# Shaping a nanobody against TsaE

The target is tRNA threonylcarbamoyladenosine biosynthesis protein TsaE from Campylobacterales.

Target sequence: MVKKFKVTKQVIPKAISEILAIINSSNGIILLEGDLASGKTTFVKEFVKYFGVEDDVTSPTFSIQHIYGTFIYHYDIYQKSVDEFIHLGLFDMLSEPGYHLIEWANQELAKLLKLYGFKFYHLKITAPEDSYRIYQVSDEWQH

Starting nanobody, numbered sequentially along the chain: EVQLVESGGGVVQPGGSLRLSCVASRITDDIDISAWYRQTPGNQRDWLATIIVDGITFYADSVKGRFTVSRDNAKNTVYLQMNSLRPEDTALYYCRDLDDSYWGQGTLVTVSS

Here is the predicted structure of the unmutated complex.
């Protein structure tokens, strides 16, 4: 399935509510795809805020993951290859209960997750204009 | 506008139980998500538990297995059931409707022998 949302900052919480309804579980892997400055980290910030968790969200550029509220796991694979993340224990991390948000995800990661039996959702963020974003949610990698 | 009133606090012995209530004056159709927090002397507020629209719940490690959040939509009320209370659970407890970022006055829980 594929679902699209036109979002401004004010309506991001409603898009998150709809995405959570699609996941329909206390666990989920969300692969975030988008160009630089597309809003991937803003999505993570709003996702954490949605649950009332008040932890500060920062990109885990120099670490493997950041954890918010005990159940939200945040990854950024921009500076490491998928193979490097697997050697650092990515699959063990993704097995923990909760929501796993992976910034800079790509088709290579999606193929490996599918191969090893991990269910994931693909959130593609595009910015047709500066005033809004398009969130495209699917239950498989769309390309 | 949502107004929240917490109640049910009191003095209880270690190992005891209390049930806190949080009454909301209205619930918006867009987001129906509630959370509980507590504040101990000299510290910032700590997030404890969240319940979202589908009834899915999340807990901080410090209270998981001892506290349960629930909602009764007919009464427009969110509950926090606290079991196996410890002296370190002594705090001012707050609920919040996450749509409005409104904080009530809180309800005091004291756990002492």
């Amino acid at each position: 399935m594929v679902k699209k949302f036109k979002v401004t900052k004010q309506v991001i919480p409603k898009a998150i509510s709809e995405i959570l309804a699609i996941i329909n579980s206390s666990n989920g892997i969300i692969l975030l795809e988008g160009d630089l400055a597309s809003g991937k980290t803003t999505f993570v910030k709003e996702f954490v805020k949605y649950f009332g968790v008040e932890d500060d969200v920062t990109s885990p550029t120099f670490s493997i993951q950041h954890i918010y509220g005990t159940f939200i796991y945040h990854y950024d694979i921009y500076q490491k290859s998928v193979d490097e993340f697997i050697h650092l224990g990515l699959f063990d991390m993704l097995s923990e209960p909760g929501y796993h948000l992976i910034e800079w995800a790509n088709q290579e990661l999606a193929k490996l997750l599918k191969l090893y039996g991990f269910k994931f959702y693909h959130l593609k963020i595009t910015a047709p204009e500066d005033s809004y974003r398009i969130y495209q949610v699917s239950d498989e990698w769309q390309h | 506008e949502v107004q929240l009133v917490e109640s049910g606090g009191g003095v209880v012995q270690p190992g005891g139980s209390l049930r806190l209530s949080c009454v909301a004056s209205r619930i918006t159709d867009d987001i129906d998500i509630s959370a509980w927090y507590r504040q101990t002397p000299g510290n910032q507020r700590d997030w404890l538990a969240t319940i979202i629209v589908d009834g899915i719940t999340f807990y901080a490690d410090s209270v998981k297995g001892r506290f349960t959040v629930s909602r009764d939509n007919a009464k427009n009320t969110v509950y926090l059931q606290m079991n196996s209370l410890r002296p370190e659970d002594t705090a001012l407890y707050y609920c919040r409707d996450l749509d409005d970022s409104y904080w009530g006055q809180g309800t005091l829980v004291t756990v002492s022998s």

All structures and effects on binding here are computed, not measured, and reflect how a structure prediction model judges the interface.

## I52R+D54I

What happens when the binder's CDR2 takes I52R+D54I? Predicted affinity falls sharply. Binder I52 rests against target F51, while binder D54 only grazes target N24; the mutant cannot be placed reliably. A long, charged arginine may suit that hydrophobic contact poorly, though either mutation could be responsible.

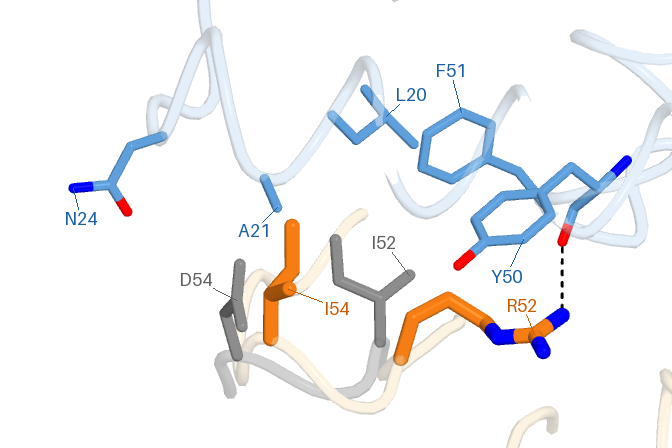
I52R+D54I near target N24 and F51, with old side chains in gray, new ones in orange and target residues in blue. These views use one predicted model apiece and draw its polar contacts as dashes; only those that persist from model to model count as bonds in the text.

## F58G+Y59I

How does F58G+Y59I, further along CDR2, fare? It is a far poorer predicted binder, with no dependable pose. Binder F58 nestles among target S26, F51, F71 and Y99, and binder Y59's backbone hydrogen-bonds to target T70. Glycine would presumably leave that aromatic cluster unfilled.

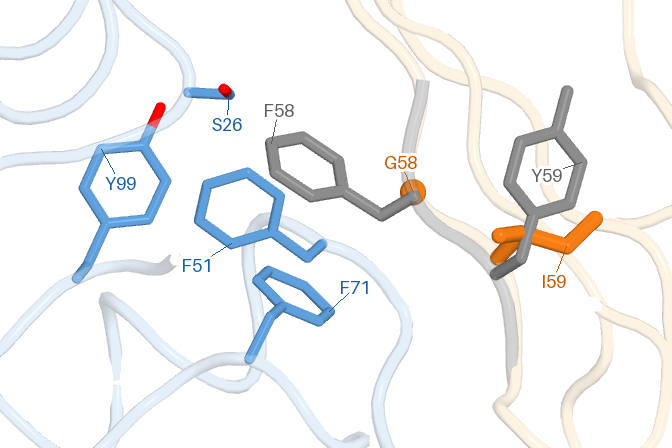
F58G+Y59I overlaid on the earlier pose, with target S26, F51, F71 and Y99.

## D30E+T50A+D54S+Y59Q

What about D30E+T50A+D54S+Y59Q, across CDR1 and CDR2? The predicted effect is negative, and the pose is uncertain. Binder D30 and D54 only brush the target, but binder T50 touches target F51 and hydrogen-bonds to its backbone. Alanine lacks the necessary hydroxyl, one possible cause among several.

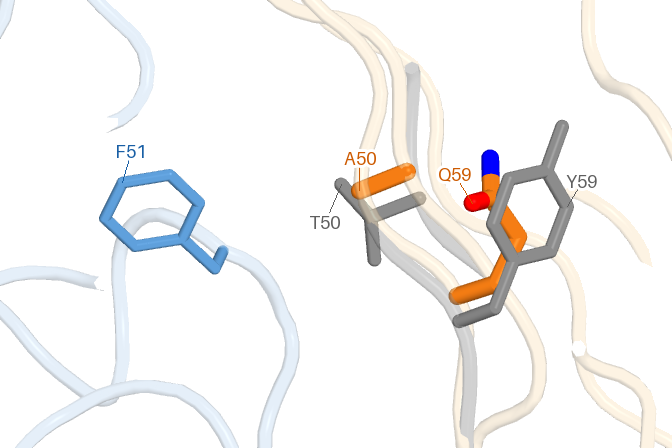
T50A+Y59Q, shown with target F51.

## I33L+T50S+I56Y+L98V

How does I33L+T50S+I56Y+L98V, involving every CDR, compare? Predicted binding is much weaker, and no trustworthy pose emerges. Binder I33, T50 and L98 all lean on target F51, while binder I56 lies against target S25 and S26. Even chemically similar replacements may disturb the fit around that ring.

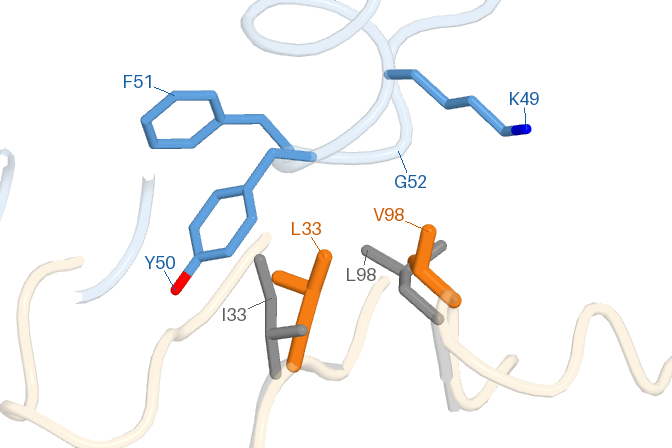
I33L+L98V overlaid on the earlier pose, beside target Y50, F51 and G52.

## I56T+R96N

What do the polar side chains of I56T+R96N bring? A large predicted loss, with no settled pose. In CDR3, binder R96 forms a salt bridge with target E54, which neutral asparagine cannot reproduce. Threonine at binder position 56 may also cover target S25 and S26 less well.

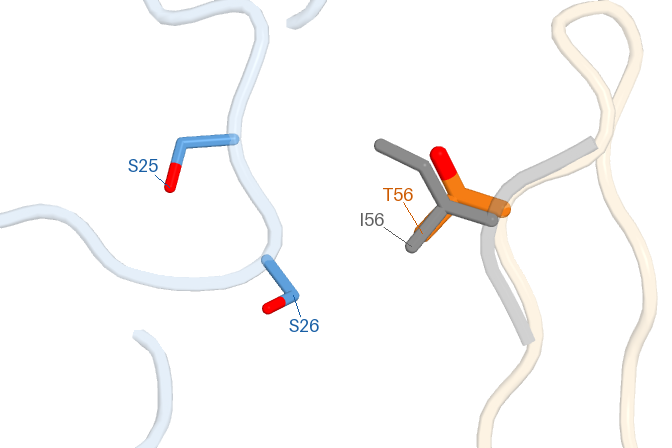
I56T overlaid on the earlier pose, next to target S25 and S26.

## D30N+A35S

Does D30N+A35S in CDR1 make a difference? Predicted affinity drops steeply, and the placement becomes unreliable. Binder D30 scarcely reaches target K14, and binder A35 scarcely reaches target F51. Such light contacts do not explain so large an effect.

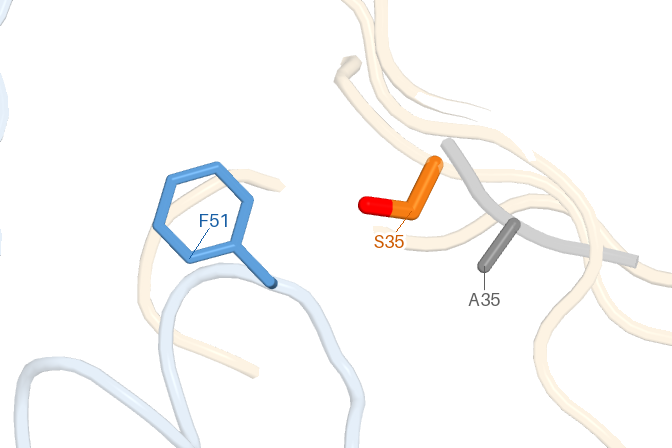
A35S, shown with target F51.

## I56V+Y59N

Where does I56V+Y59N in CDR2 lead? To a poorer predicted binder whose pose is unclear. Valine has less reach than binder I56 toward target S25 and S26. Binder Y59 bonds to target T70 through its backbone, so any effect of asparagine may be indirect.

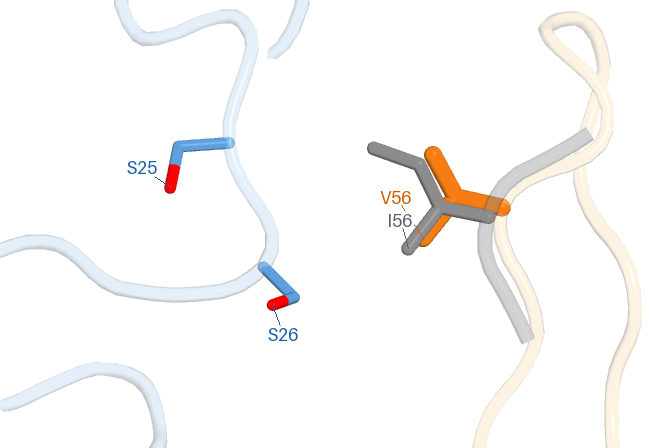
I56V overlaid on the earlier pose, with target S25 and S26.

## T50M+R96K

What follows from T50M+R96K? The predicted effect is strongly negative, leaving no credible pose. Methionine adds bulk and cannot make binder T50's hydrogen bond to the backbone of target F51. Lysine keeps the charge that pairs with target E54, but perhaps not the geometry.

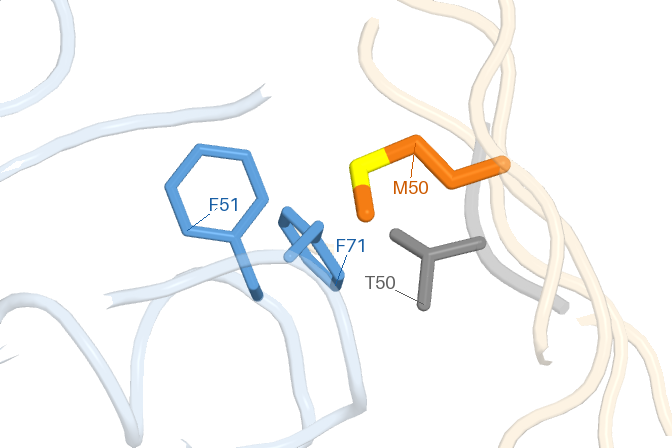
T50M beside target F51 and F71.

## I33V+D100L

How does I33V+D100L, in CDR1 and CDR3, turn out? Predicted binding is stronger, making this the best design so far. Binder I33 touches target Y50 and F51, whereas the smaller valine keeps only Y50, and binder W47 loses contact with target G69. Binder position 100 has no lasting contact before or after. The contacts do not explain the gain, and both mutations are carried forward.

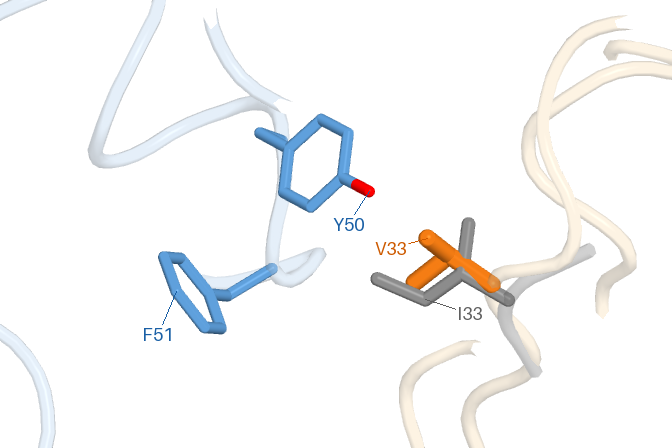
I33V beside target Y50 and F51.

## R96S+L98I

What does R96S+L98I do in CDR3? Predicted affinity falls relative to the best design so far. Serine gives up the salt bridge to target E54, and binder I98 keeps target G52 but loses F51. In the binder's framework, R45 takes up a salt bridge with target E54 and W47 regains target G69, apparently without making up the difference.

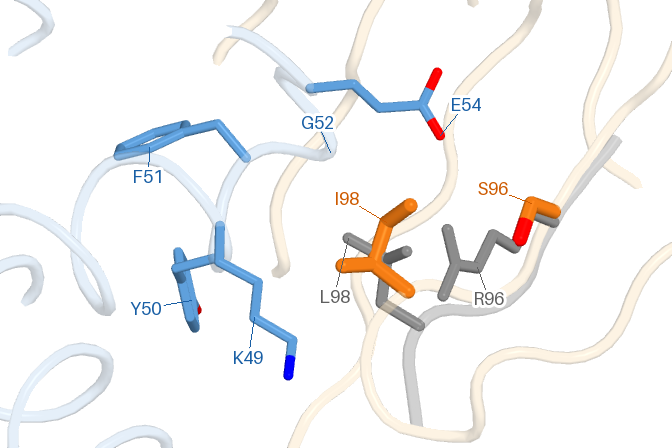
R96S+L98I with target F51, G52 and E54.

## D30E+I52Y

How do the larger side chains of D30E+I52Y fare? They make a much poorer predicted binder that cannot be docked with confidence. In the best design so far, binder D30 forms a salt bridge with target K14, and binder I52 meets target F51. Glutamate preserves the charge at a different reach, while tyrosine may crowd the ring.

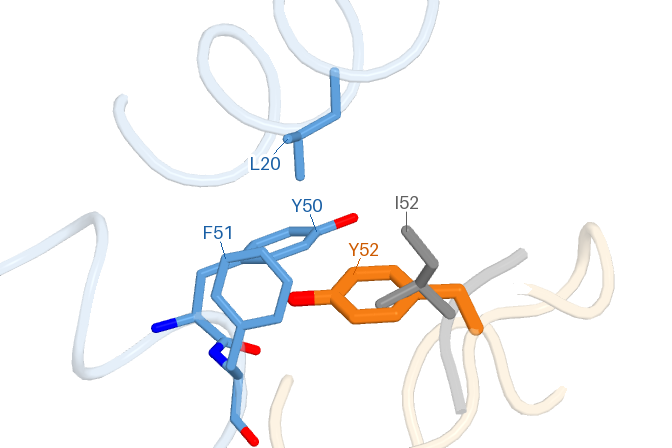
I52Y overlaid on the earlier pose, near target L20, Y50 and F51.

## F58M+Y59F

And F58M+Y59F in CDR2? The predicted loss is large, and the pose is in doubt. Methionine is hydrophobic, but may be no substitute for binder F58's flat ring among target F51, F71 and Y99. Phenylalanine at binder position 59 could in principle keep the backbone bond to target T70.

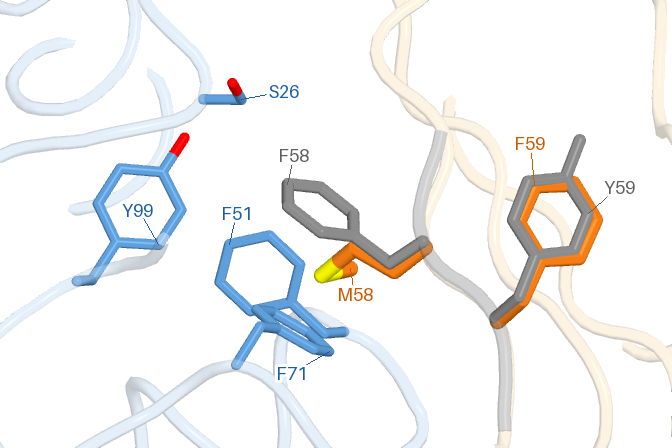
F58M+Y59F overlaid on the earlier pose, with target S26, F51, F71 and Y99.

## D30Y+V33I+I52Y+D54V

What comes of D30Y+V33I+I52Y+D54V? Predicted binding is far weaker, and the nanobody sits differently. Binder Y30 lacks the salt bridge to target K14. Binder positions 33 and 52 leave target Y50 and F51 for target L88, with binder Y52 hydrogen-bonding to its backbone and touching target T61; binder V54 meets target P60. These contacts seem a poor exchange for the original site.

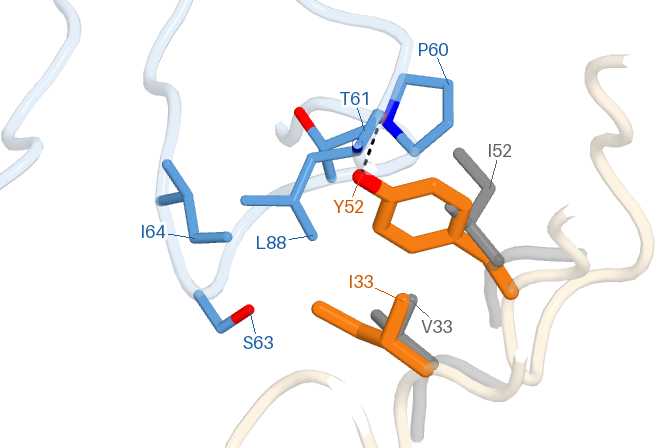
V33I+I52Y near target P60, T61 and L88, with the earlier binder overlaid on the mutant's pose.

## D29K+L98I

Does D29K+L98I shift the balance? Predicted affinity is essentially unchanged, and neither mutation is kept. Binder position 29 in CDR1 makes no persistent contact with either charge. Binder I98 holds target G52 and trades F51 for Y50, while binder W47 regains target G69. This tolerance suggests that R96S drives the loss in R96S+L98I.

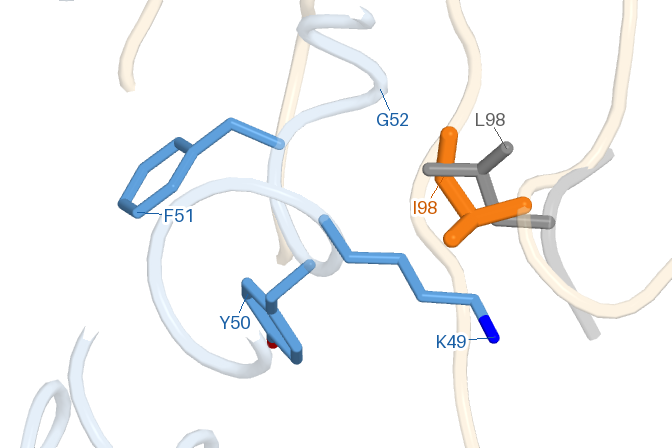
L98I beside target Y50, F51 and G52.

## F58Y+Y59W

What if the rings are exchanged, as in F58Y+Y59W? Predicted affinity falls a long way, with no reliable placement. Binder F58's niche among target S26, F51, F71 and Y99 may not accept a hydroxyl. Alternatively, bulky tryptophan may displace the binder backbone that bonds to target T70.

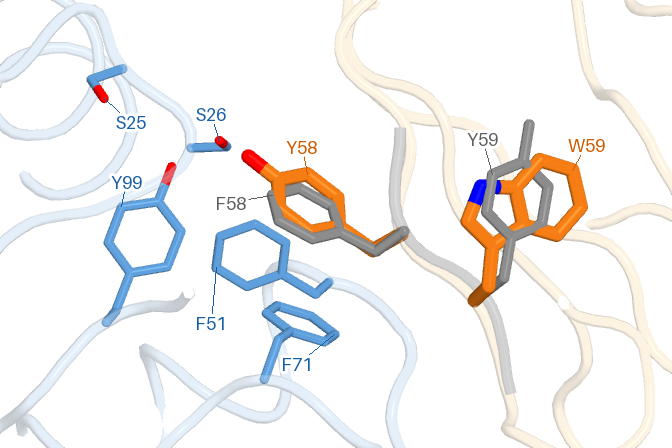
F58Y+Y59W overlaid on the earlier pose, with target S26, F51, F71 and Y99.

## V53I+D54N

How does V53I+D54N in CDR2 compare? It is a better predicted binder and becomes the best design so far. Binder V53 has no stable contact, but the longer isoleucine reaches L20 and A21 on a target helix. Binder N54 hydrogen-bonds to target N24, which aspartate only skims. Either addition may help, together seemingly outweighing binder Y37's lost contact with target E54.

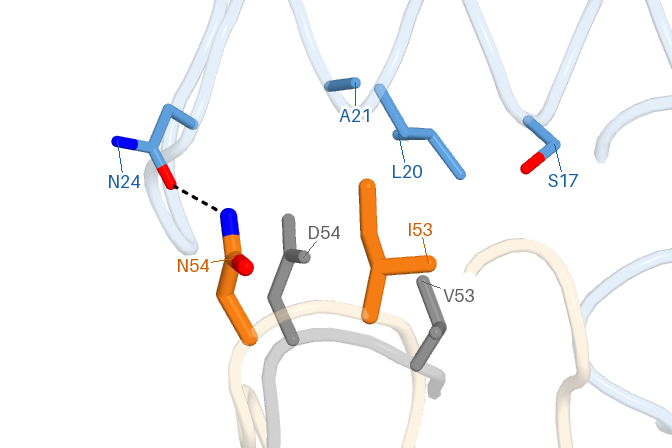
V53I+D54N with target S17, L20, A21 and N24.

## T28F+I31D+S34F+D99T

What results from T28F+I31D+S34F+D99T, in CDR1 and CDR3? A predicted gain, so these mutations are kept. Binder I31 rests on target K14, whereas aspartate forms a salt bridge with that lysine and touches target S17. The other mutated positions make no sustained contact before or after, and binder I53 loses target L20. The charge pair is a plausible cause, but it is not tested alone.

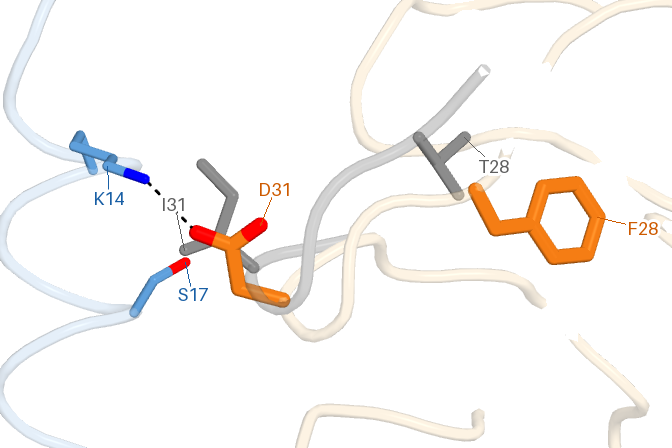
T28F+I31D, shown with target K14 and S17.

## I33V+D100L+V53I+D54N+T28F+I31D+S34F+D99T

Together these mutations give the best design overall, a far better predicted binder than the start, with a confidently modelled interface.

Final sequence: EVQLVESGGGVVQPGGSLRLSCVASRIFDDDDVFAWYRQTPGNQRDWLATIIINGITFYADSVKGRFTVSRDNAKNTVYLQMNSLRPEDTALYYCRDLTLSYWGQGTLVTVSS

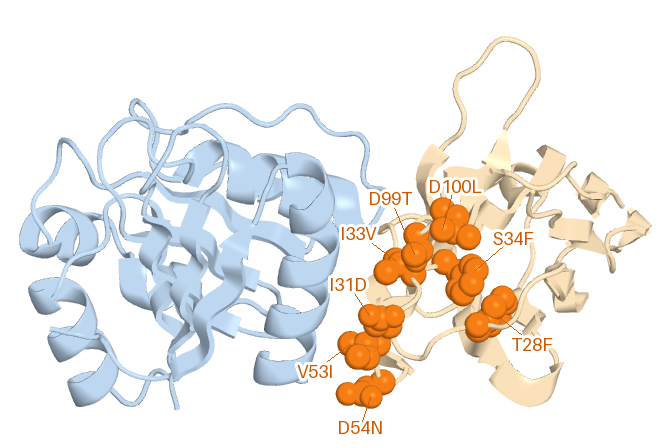
The final complex, with the target in pale blue, the binder in pale orange and side chains that differ from the start as orange spheres.

So what does TsaE want from a binder? The predictions favor close packing around target F51: phenylalanine at binder position 58, aliphatic side chains at 52 and 98, and threonine at 50 to bond with the target backbone. Binder V33 covers target Y50, binder I53 meets target A21, and binder I56 lies along the target loop from N24 to S26. The binder's framework contributes W47 against target V53, G69 and F71.

Around this core, the predictions favor matched polar partners: binder R96 with target E54, binder D31 with target K14, and binder N54 with target N24. Hydrogen bonds also link binder Y37 to the backbone of target G52, and binder Y59's backbone to target T70.

They disfavor arginine or tyrosine at binder position 52, and every mutant replacing binder T50, I56, F58, Y59 or R96 has weaker predicted binding, even with similar chemistry. Because those mutations always come in company, the individual blame is uncertain, but the pattern favors preserving this core and adding contacts at its edge.